Mutating a minibinder against an antibiotic biosynthesis monooxygenase

The target was an antibiotic biosynthesis monooxygenase from a Gammaproteobacteria bacterium.

Target sequence: MAVVLTGYIKVSRSERRVIQQHLAQHIQNTRQEAGCLAFEVNQSAEDDCVFTVFECFKDQAAFESHQARVKVSLWGEISRNAERVYSIETRDAATSVKAL

Starting binder: QSLEEEIREALEEMEELINSGPSSEGLKDFAFVYLDVYEKFESADPSDLSEELIKLFRQLEKRFRELIKKREKQ

Co-folded model of the target and the binder:
Amino acid sequence: MAVVLTGYIKVSRSERRVIQQHLAQHIQNTRQEAGCLAFEVNQSAEDDCVFTVFECFKDQAAFESHQARVKVSLWGEISRNAERVYSIETRDAATSVKAL
Amino acid sequence: QSLEEEIREALEEMEELINSGPSSEGLKDFAFVYLDVYEKFESADPSDLSEELIKLFRQLEKRFRELIKKREKQ
């Protein structure tokens, strides 16, 4: 089942700069993961403590591998207190398998 | 209908969706169409796909990422 995650994270004003400093590496690391097909994180122009996210993973296994890697990563540590507001949608692409 | 024809039709649909300037909800629908086409490309024998289709897919992939970035300014 393909996974699409959208939403944002919000960090404290005091954490904003360290999050910005590590964001590019986090994005690069995530985009190199097997099954990560899109990973976009951008600081909001309206609130510099808010970072919007849009993530696409090939399947649930790829998404779970990503979450496991983040949990033990430097990014996971520096962002551990961030507020996360996500909408996760999954669809079973295999339900149309008969067309294959 | 050949696999190449199926992929071509799916890419034309992707192109139409991306050109329409999708809403936030429409981008989620586009993302799932993209993921389905990606799976078809990954499973296909590269020798069975024209270079033109591969280039179109990569172009649409790039445009999709650009649209995701731009929606974050809204």

All structures and binding effects described here were predicted, not measured.

The first mutant combined L27F and F32Y in the binder's second helix. The starting design had no reliable pose, so neither Leu27 nor Phe32 had assignable contacts. The modelled interaction got weaker. The mutant also lacked a dependable placement, leaving no structural explanation, and the starting sequence remained the working design.

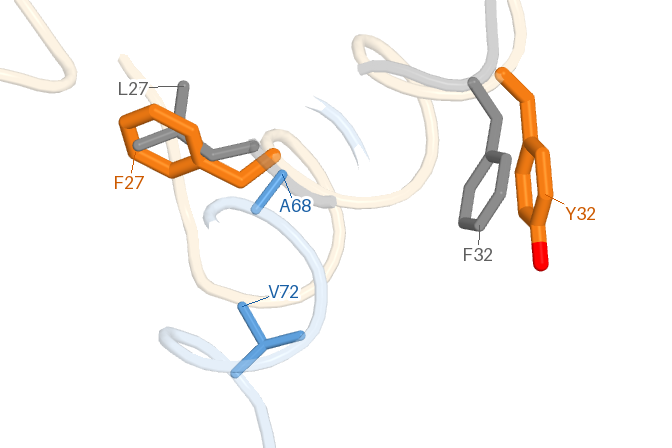
L27F and F32Y near target Ala68 and Val72, with the old binder laid onto the new pose, old side chains gray, new ones orange and target residues blue. Here and below, any dashes link polar atoms that lie close in one sampled model; a bond that most other predictions lack is treated as absent in the text.

L27E and Y38W came next, in the same helix, again with no trustworthy contacts for the old residues. This pair also weakened the modelled interaction. The binder still found no settled position, so the cost could not be traced to either the added charge or the larger ring.

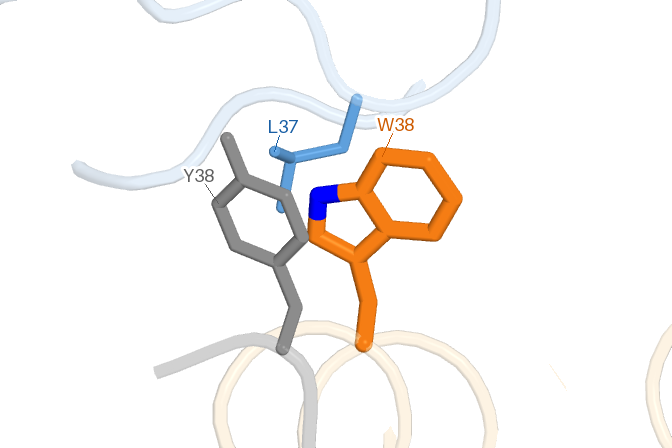
Y38W with target Leu37.

E72Q replaced an acid with an amide in the third helix, where Glu72 had no known partners. The modelled interaction became much stronger, and this mutant became the working design. A well-defined pose appeared, with Gln72 hydrogen bonding to the backbone of target Glu40 and Thr52 and to Asn42, while packing against all three. An amide can donate hydrogen bonds that a carboxylate cannot, and it probably also avoided repulsion from target Glu40.

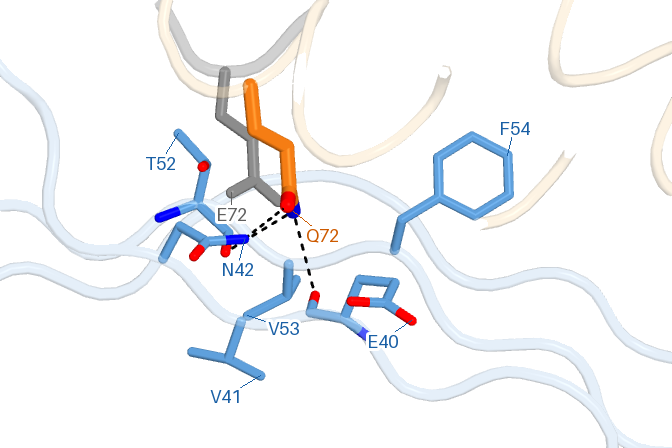
E72Q with target Glu40, Asn42 and Thr52.

F32L and Y34Q were then made together. Binder Phe32 lay against target Ala2, Val4, Glu89, Thr90 and Arg91, while Tyr34 packed on target Leu37 and hydrogen bonded to its backbone. The modelled interaction weakened sharply, and the pose became uncertain. Losing two aromatic surfaces was a plausible cause, though this mutant could not separate them.

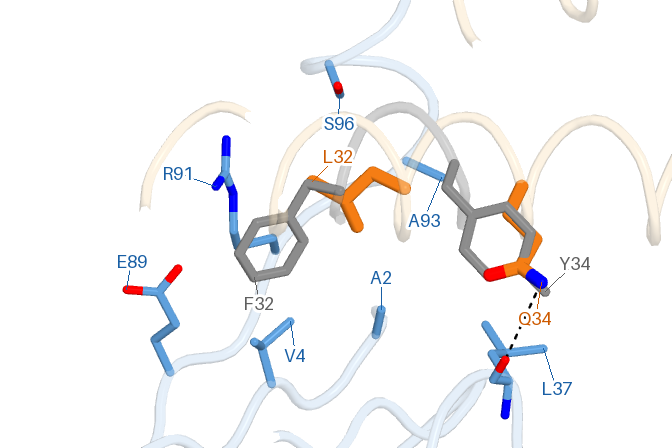
F32L and Y34Q with target Ala2, Val4, Leu37, Glu89 and Arg91.

I68M altered a third-helix residue that rested on target Glu40 and Phe54. The result was a much weaker modelled interaction, with no reliable pose. Methionine is also hydrophobic, so the site probably favored the compact, branched shape of isoleucine over a longer, flexible chain.

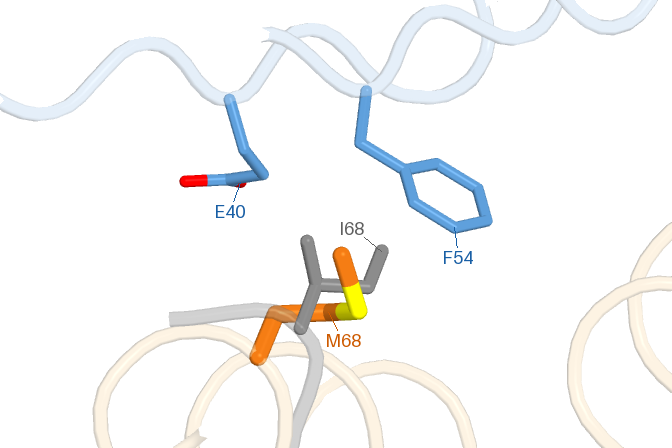
I68M laid onto the earlier pose, with target Glu40 and Phe54.

At the binder's C terminus, K73I was paired with Q74R. Lys73 only grazed target Asn42 and Ala45, and Gln74 just reached target Glu46. The modelled interaction fell off steeply, and the binder could no longer be placed with confidence. Such light contacts did not explain so large a loss.

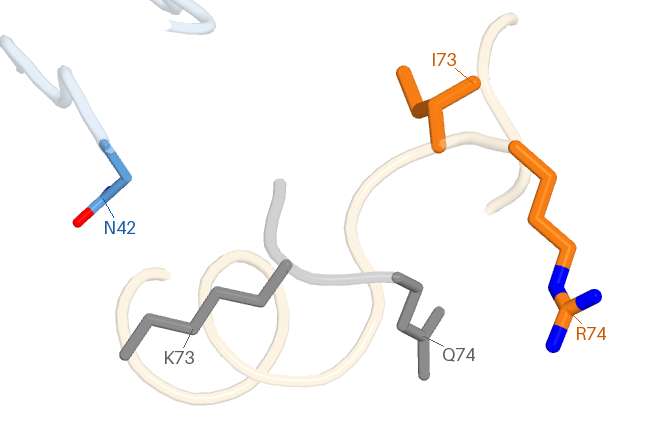
K73I and Q74R laid onto the earlier pose, with target Asn42.

The next mutant carried K28E and Y34W. Binder Lys28 packed on target Thr6 and hydrogen bonded to Ser87, and Tyr34 made its two kinds of contact with target Leu37. The modelled interaction was far weaker, and the defined pose disappeared. Glutamate may have been repelled by nearby target Glu89, and tryptophan lacks the tyrosine hydroxyl; either could have mattered.

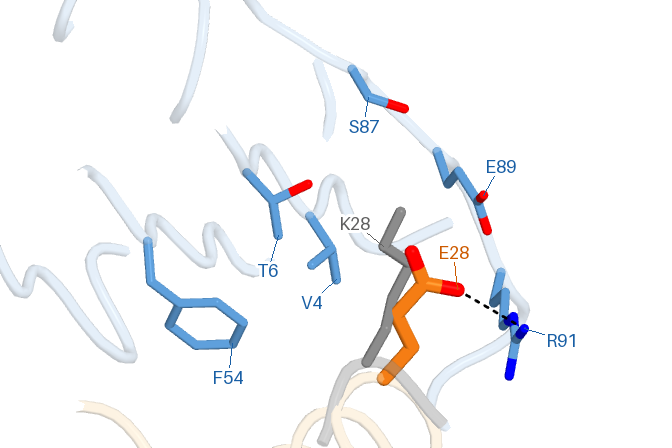
K28E with target Thr6, Ser87 and Glu89.

F64Y and K69E both fell in the third helix, where Phe64 sat against target Phe54 and Cys56, and Lys69 brushed target Glu40 and Asn42. A large weakening of the modelled interaction followed, without a dependable pose. A hydroxyl on a nonpolar patch and an acid beside target Glu40 were both possible liabilities.

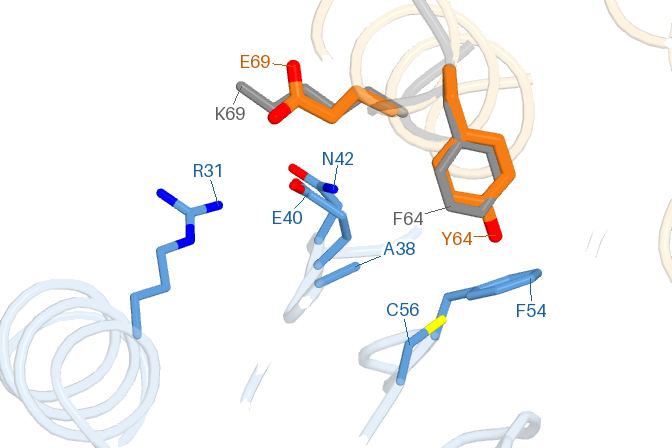
F64Y and K69E laid onto the earlier pose, with target Glu40, Asn42, Phe54 and Cys56.

Q72S shortened the binder side chain that hydrogen bonded with target Glu40, Asn42 and Thr52. It made the modelled interaction much weaker and left the pose unresolved. Serine is neutral too, so removing the original charge was evidently not enough; glutamine's reach and amide group probably mattered as well.

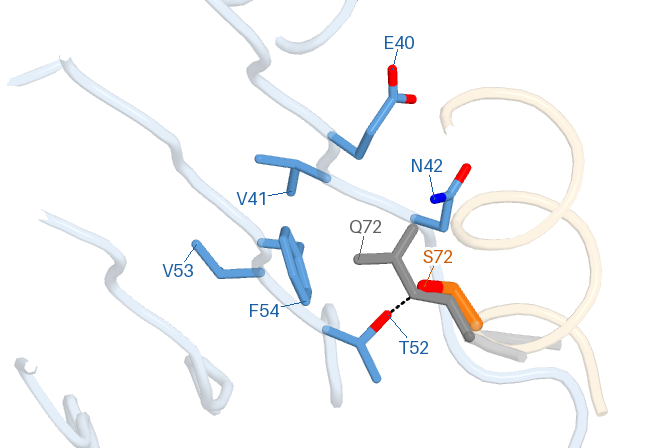
Q72S with target Glu40, Asn42 and Thr52.

E13R and E42R reversed two binder charges. Glu13, in the first helix, packed on target Leu100, and Glu42, in the second, formed a salt bridge with target Lys58. The modelled interaction was greatly weakened, with no secure placement. Arginine facing Lys58 could have been repelled, although the two mutations were not tested separately.

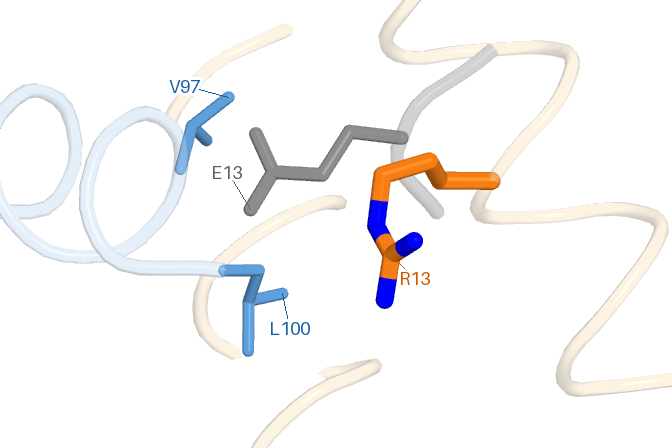
E13R with target Val97 and Leu100.

F32V put a small, branched residue in place of the binder ring that spanned target Ala2, Val4 and residues 89 to 91. Much of the modelled interaction's strength was lost, along with the reliable pose. Valine was probably too short to cover that stretch of strand surface.

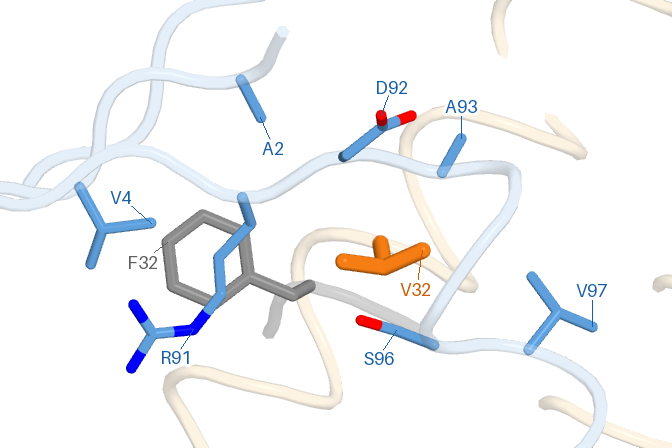
F32V with target Ala2, Val4 and Arg91.

F32L, this time alone, changed the same ring. The modelled interaction got weaker. A pose survived but shifted, with Leu32 lying on target Arg91, Asp92, Ala93 and Ser96. Binder Lys28 gained a salt bridge to target Glu89, but Ala31 left target Val4 and Phe54, and Leu35 traded target Cys56 for Lys58. The phenyl ring apparently held the helix in register. The milder loss also suggested that Y34Q had added damage in the earlier pair.

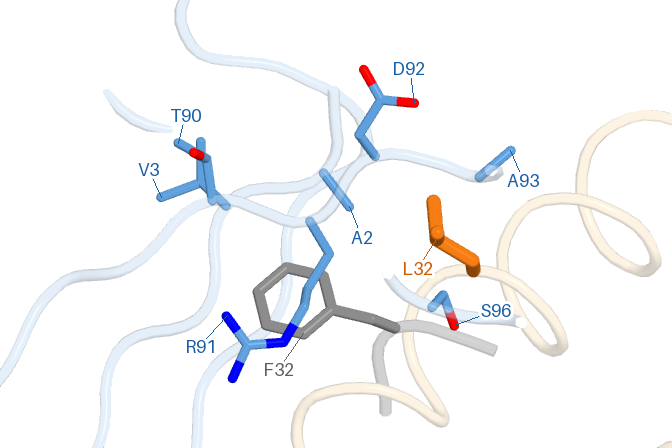
F32L with target Arg91, Asp92, Ala93 and Ser96.

D36G and Y38H changed the second helix, where Asp36 pressed against target Ala93 and Val97 and Tyr38 against target Leu37. The modelled interaction strengthened greatly, and both mutations joined E72Q in the working design. Gly36 made only glancing contact, while His38 still packed on Leu37. Binder Lys73 now rested on target Asn42, and the salt bridge from binder Glu42 to target Lys58 proved dispensable. Removing an acid from a nonpolar surface may have helped, but the histidine could equally have contributed.

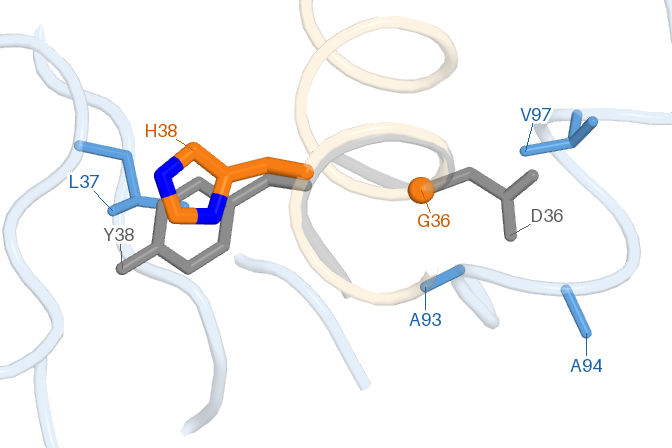
D36G and Y38H with target Leu37, Ala93 and Val97.

F32Y was then combined with K40Q. Binder Phe32 now touched target Val3 as well as its earlier partners, and binder Lys40 lay on target Val97. The modelled interaction came out far weaker, with no trustworthy pose. The added hydroxyl may have fitted poorly, but losing the lysine's packing could also have been responsible.

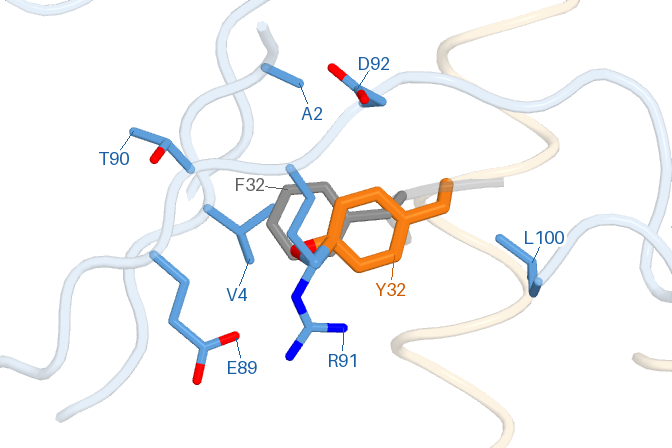
F32Y with target Ala2, Val4, Glu89, Thr90 and Arg91.

Q72K placed a positive charge where the binder's glutamine bridged target Glu40, Asn42 and Thr52. This weakened the modelled interaction. Lys72 turned to form a salt bridge with target Glu46. Binder Arg71 gained hydrogen bonds to the backbone of target Gly7 and Val53, and binder Lys69 replaced Lys73 against target Asn42. These contacts apparently did not make up for the amide's network.

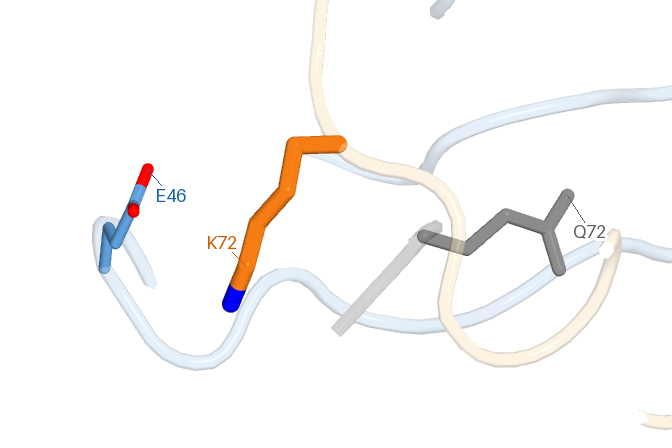
Q72K with target Glu46, the old binder laid onto the new pose.

E6I and V33I followed. Glu6, in the first helix, had no persistent target contact, and Val33, in the second, packed on target Leu100. The modelled interaction got stronger, and both were kept in the working design. Ile6 packed on target Lys98 and Leu100, whereas Ile33 only skimmed Ser96 and Val97. New hydrophobic contact with the target's tail was a likely reason, though neither mutation was isolated.

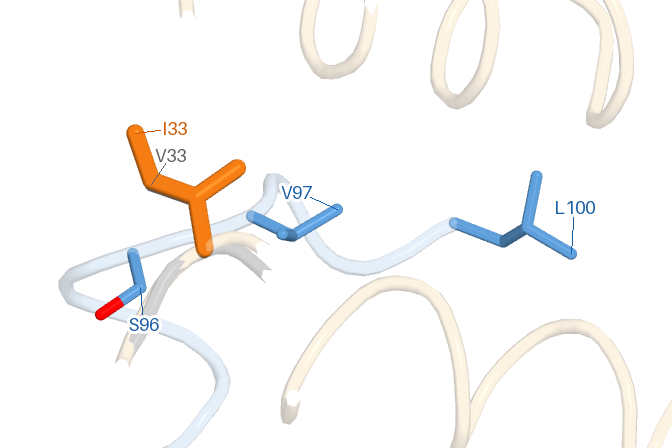
V33I with target Ser96, Val97 and Leu100.

R71W introduced a large ring in the third helix, where Arg71 had no lasting partner. The modelled interaction was weaker. Trp71 packed on target Phe54, but binder Phe64 lost that contact and met Cys56 instead. Despite an added hydrogen bond from Gln72 to target Thr52, binder Tyr34 lost its bond to target Leu37, and Ile6 left target Leu100. The tryptophan seemed to displace useful contacts.

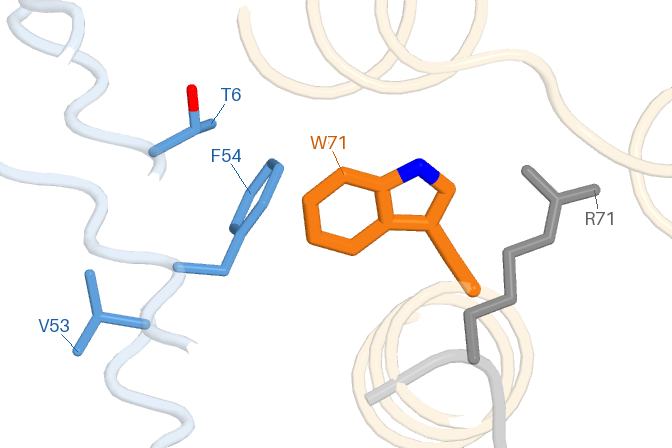
R71W with target Thr6, Val53 and Phe54.

The best design overall carried E6I, V33I, D36G, Y38H and E72Q. Its modelled interaction was much stronger than that of the starting design, and its interface was confidently predicted.

Final binder: QSLEEIIREALEEMEELINSGPSSEGLKDFAFIYLGVHEKFESADPSDLSEELIKLFRQLEKRFRELIKKRQKQ

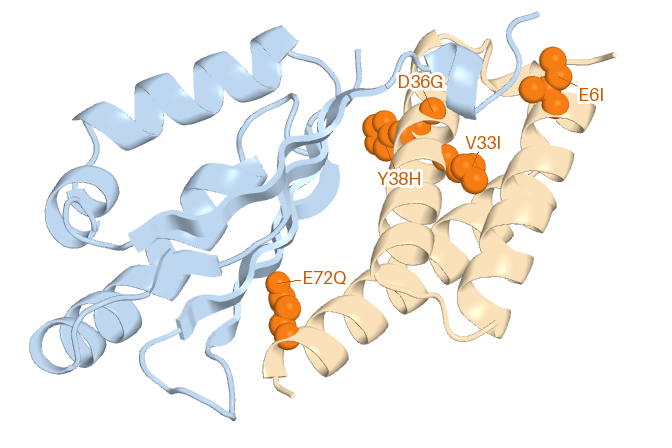
The final complex, with the target pale blue, the binder pale orange and side chains that differ from the start as orange spheres.

The predictions favor a binder that covers the target's strands with closely fitted nonpolar side chains and secures their edge with hydrogen bonds. The clearest preferences on the binder are glutamine at 72 for target Glu40, Asn42 and Thr52, phenylalanine at 32 across target residues 2 to 4 and 89 to 91, and isoleucine at 68 against target Glu40 and Phe54. Binder Leu27, Ala31 and Phe64 also meet Phe54, while Tyr34, Leu35 and His38 surround target Leu37. Salt bridges link binder Glu9, Asp29 and Arg65 to target Lys98, Arg91 and Glu40, respectively, though these were never varied.

With support only from paired mutations, the predictions also favor glycine at binder position 36 with histidine at 38, and isoleucines at 6 and 33 near the target's tail. They argue against glutamate, serine or lysine at 72, smaller side chains at 32, methionine at 68 and tryptophan at 71, and less certainly against replacing Tyr34 or reversing charges at the interface. New contacts tended not to help when they displaced ones that already fitted.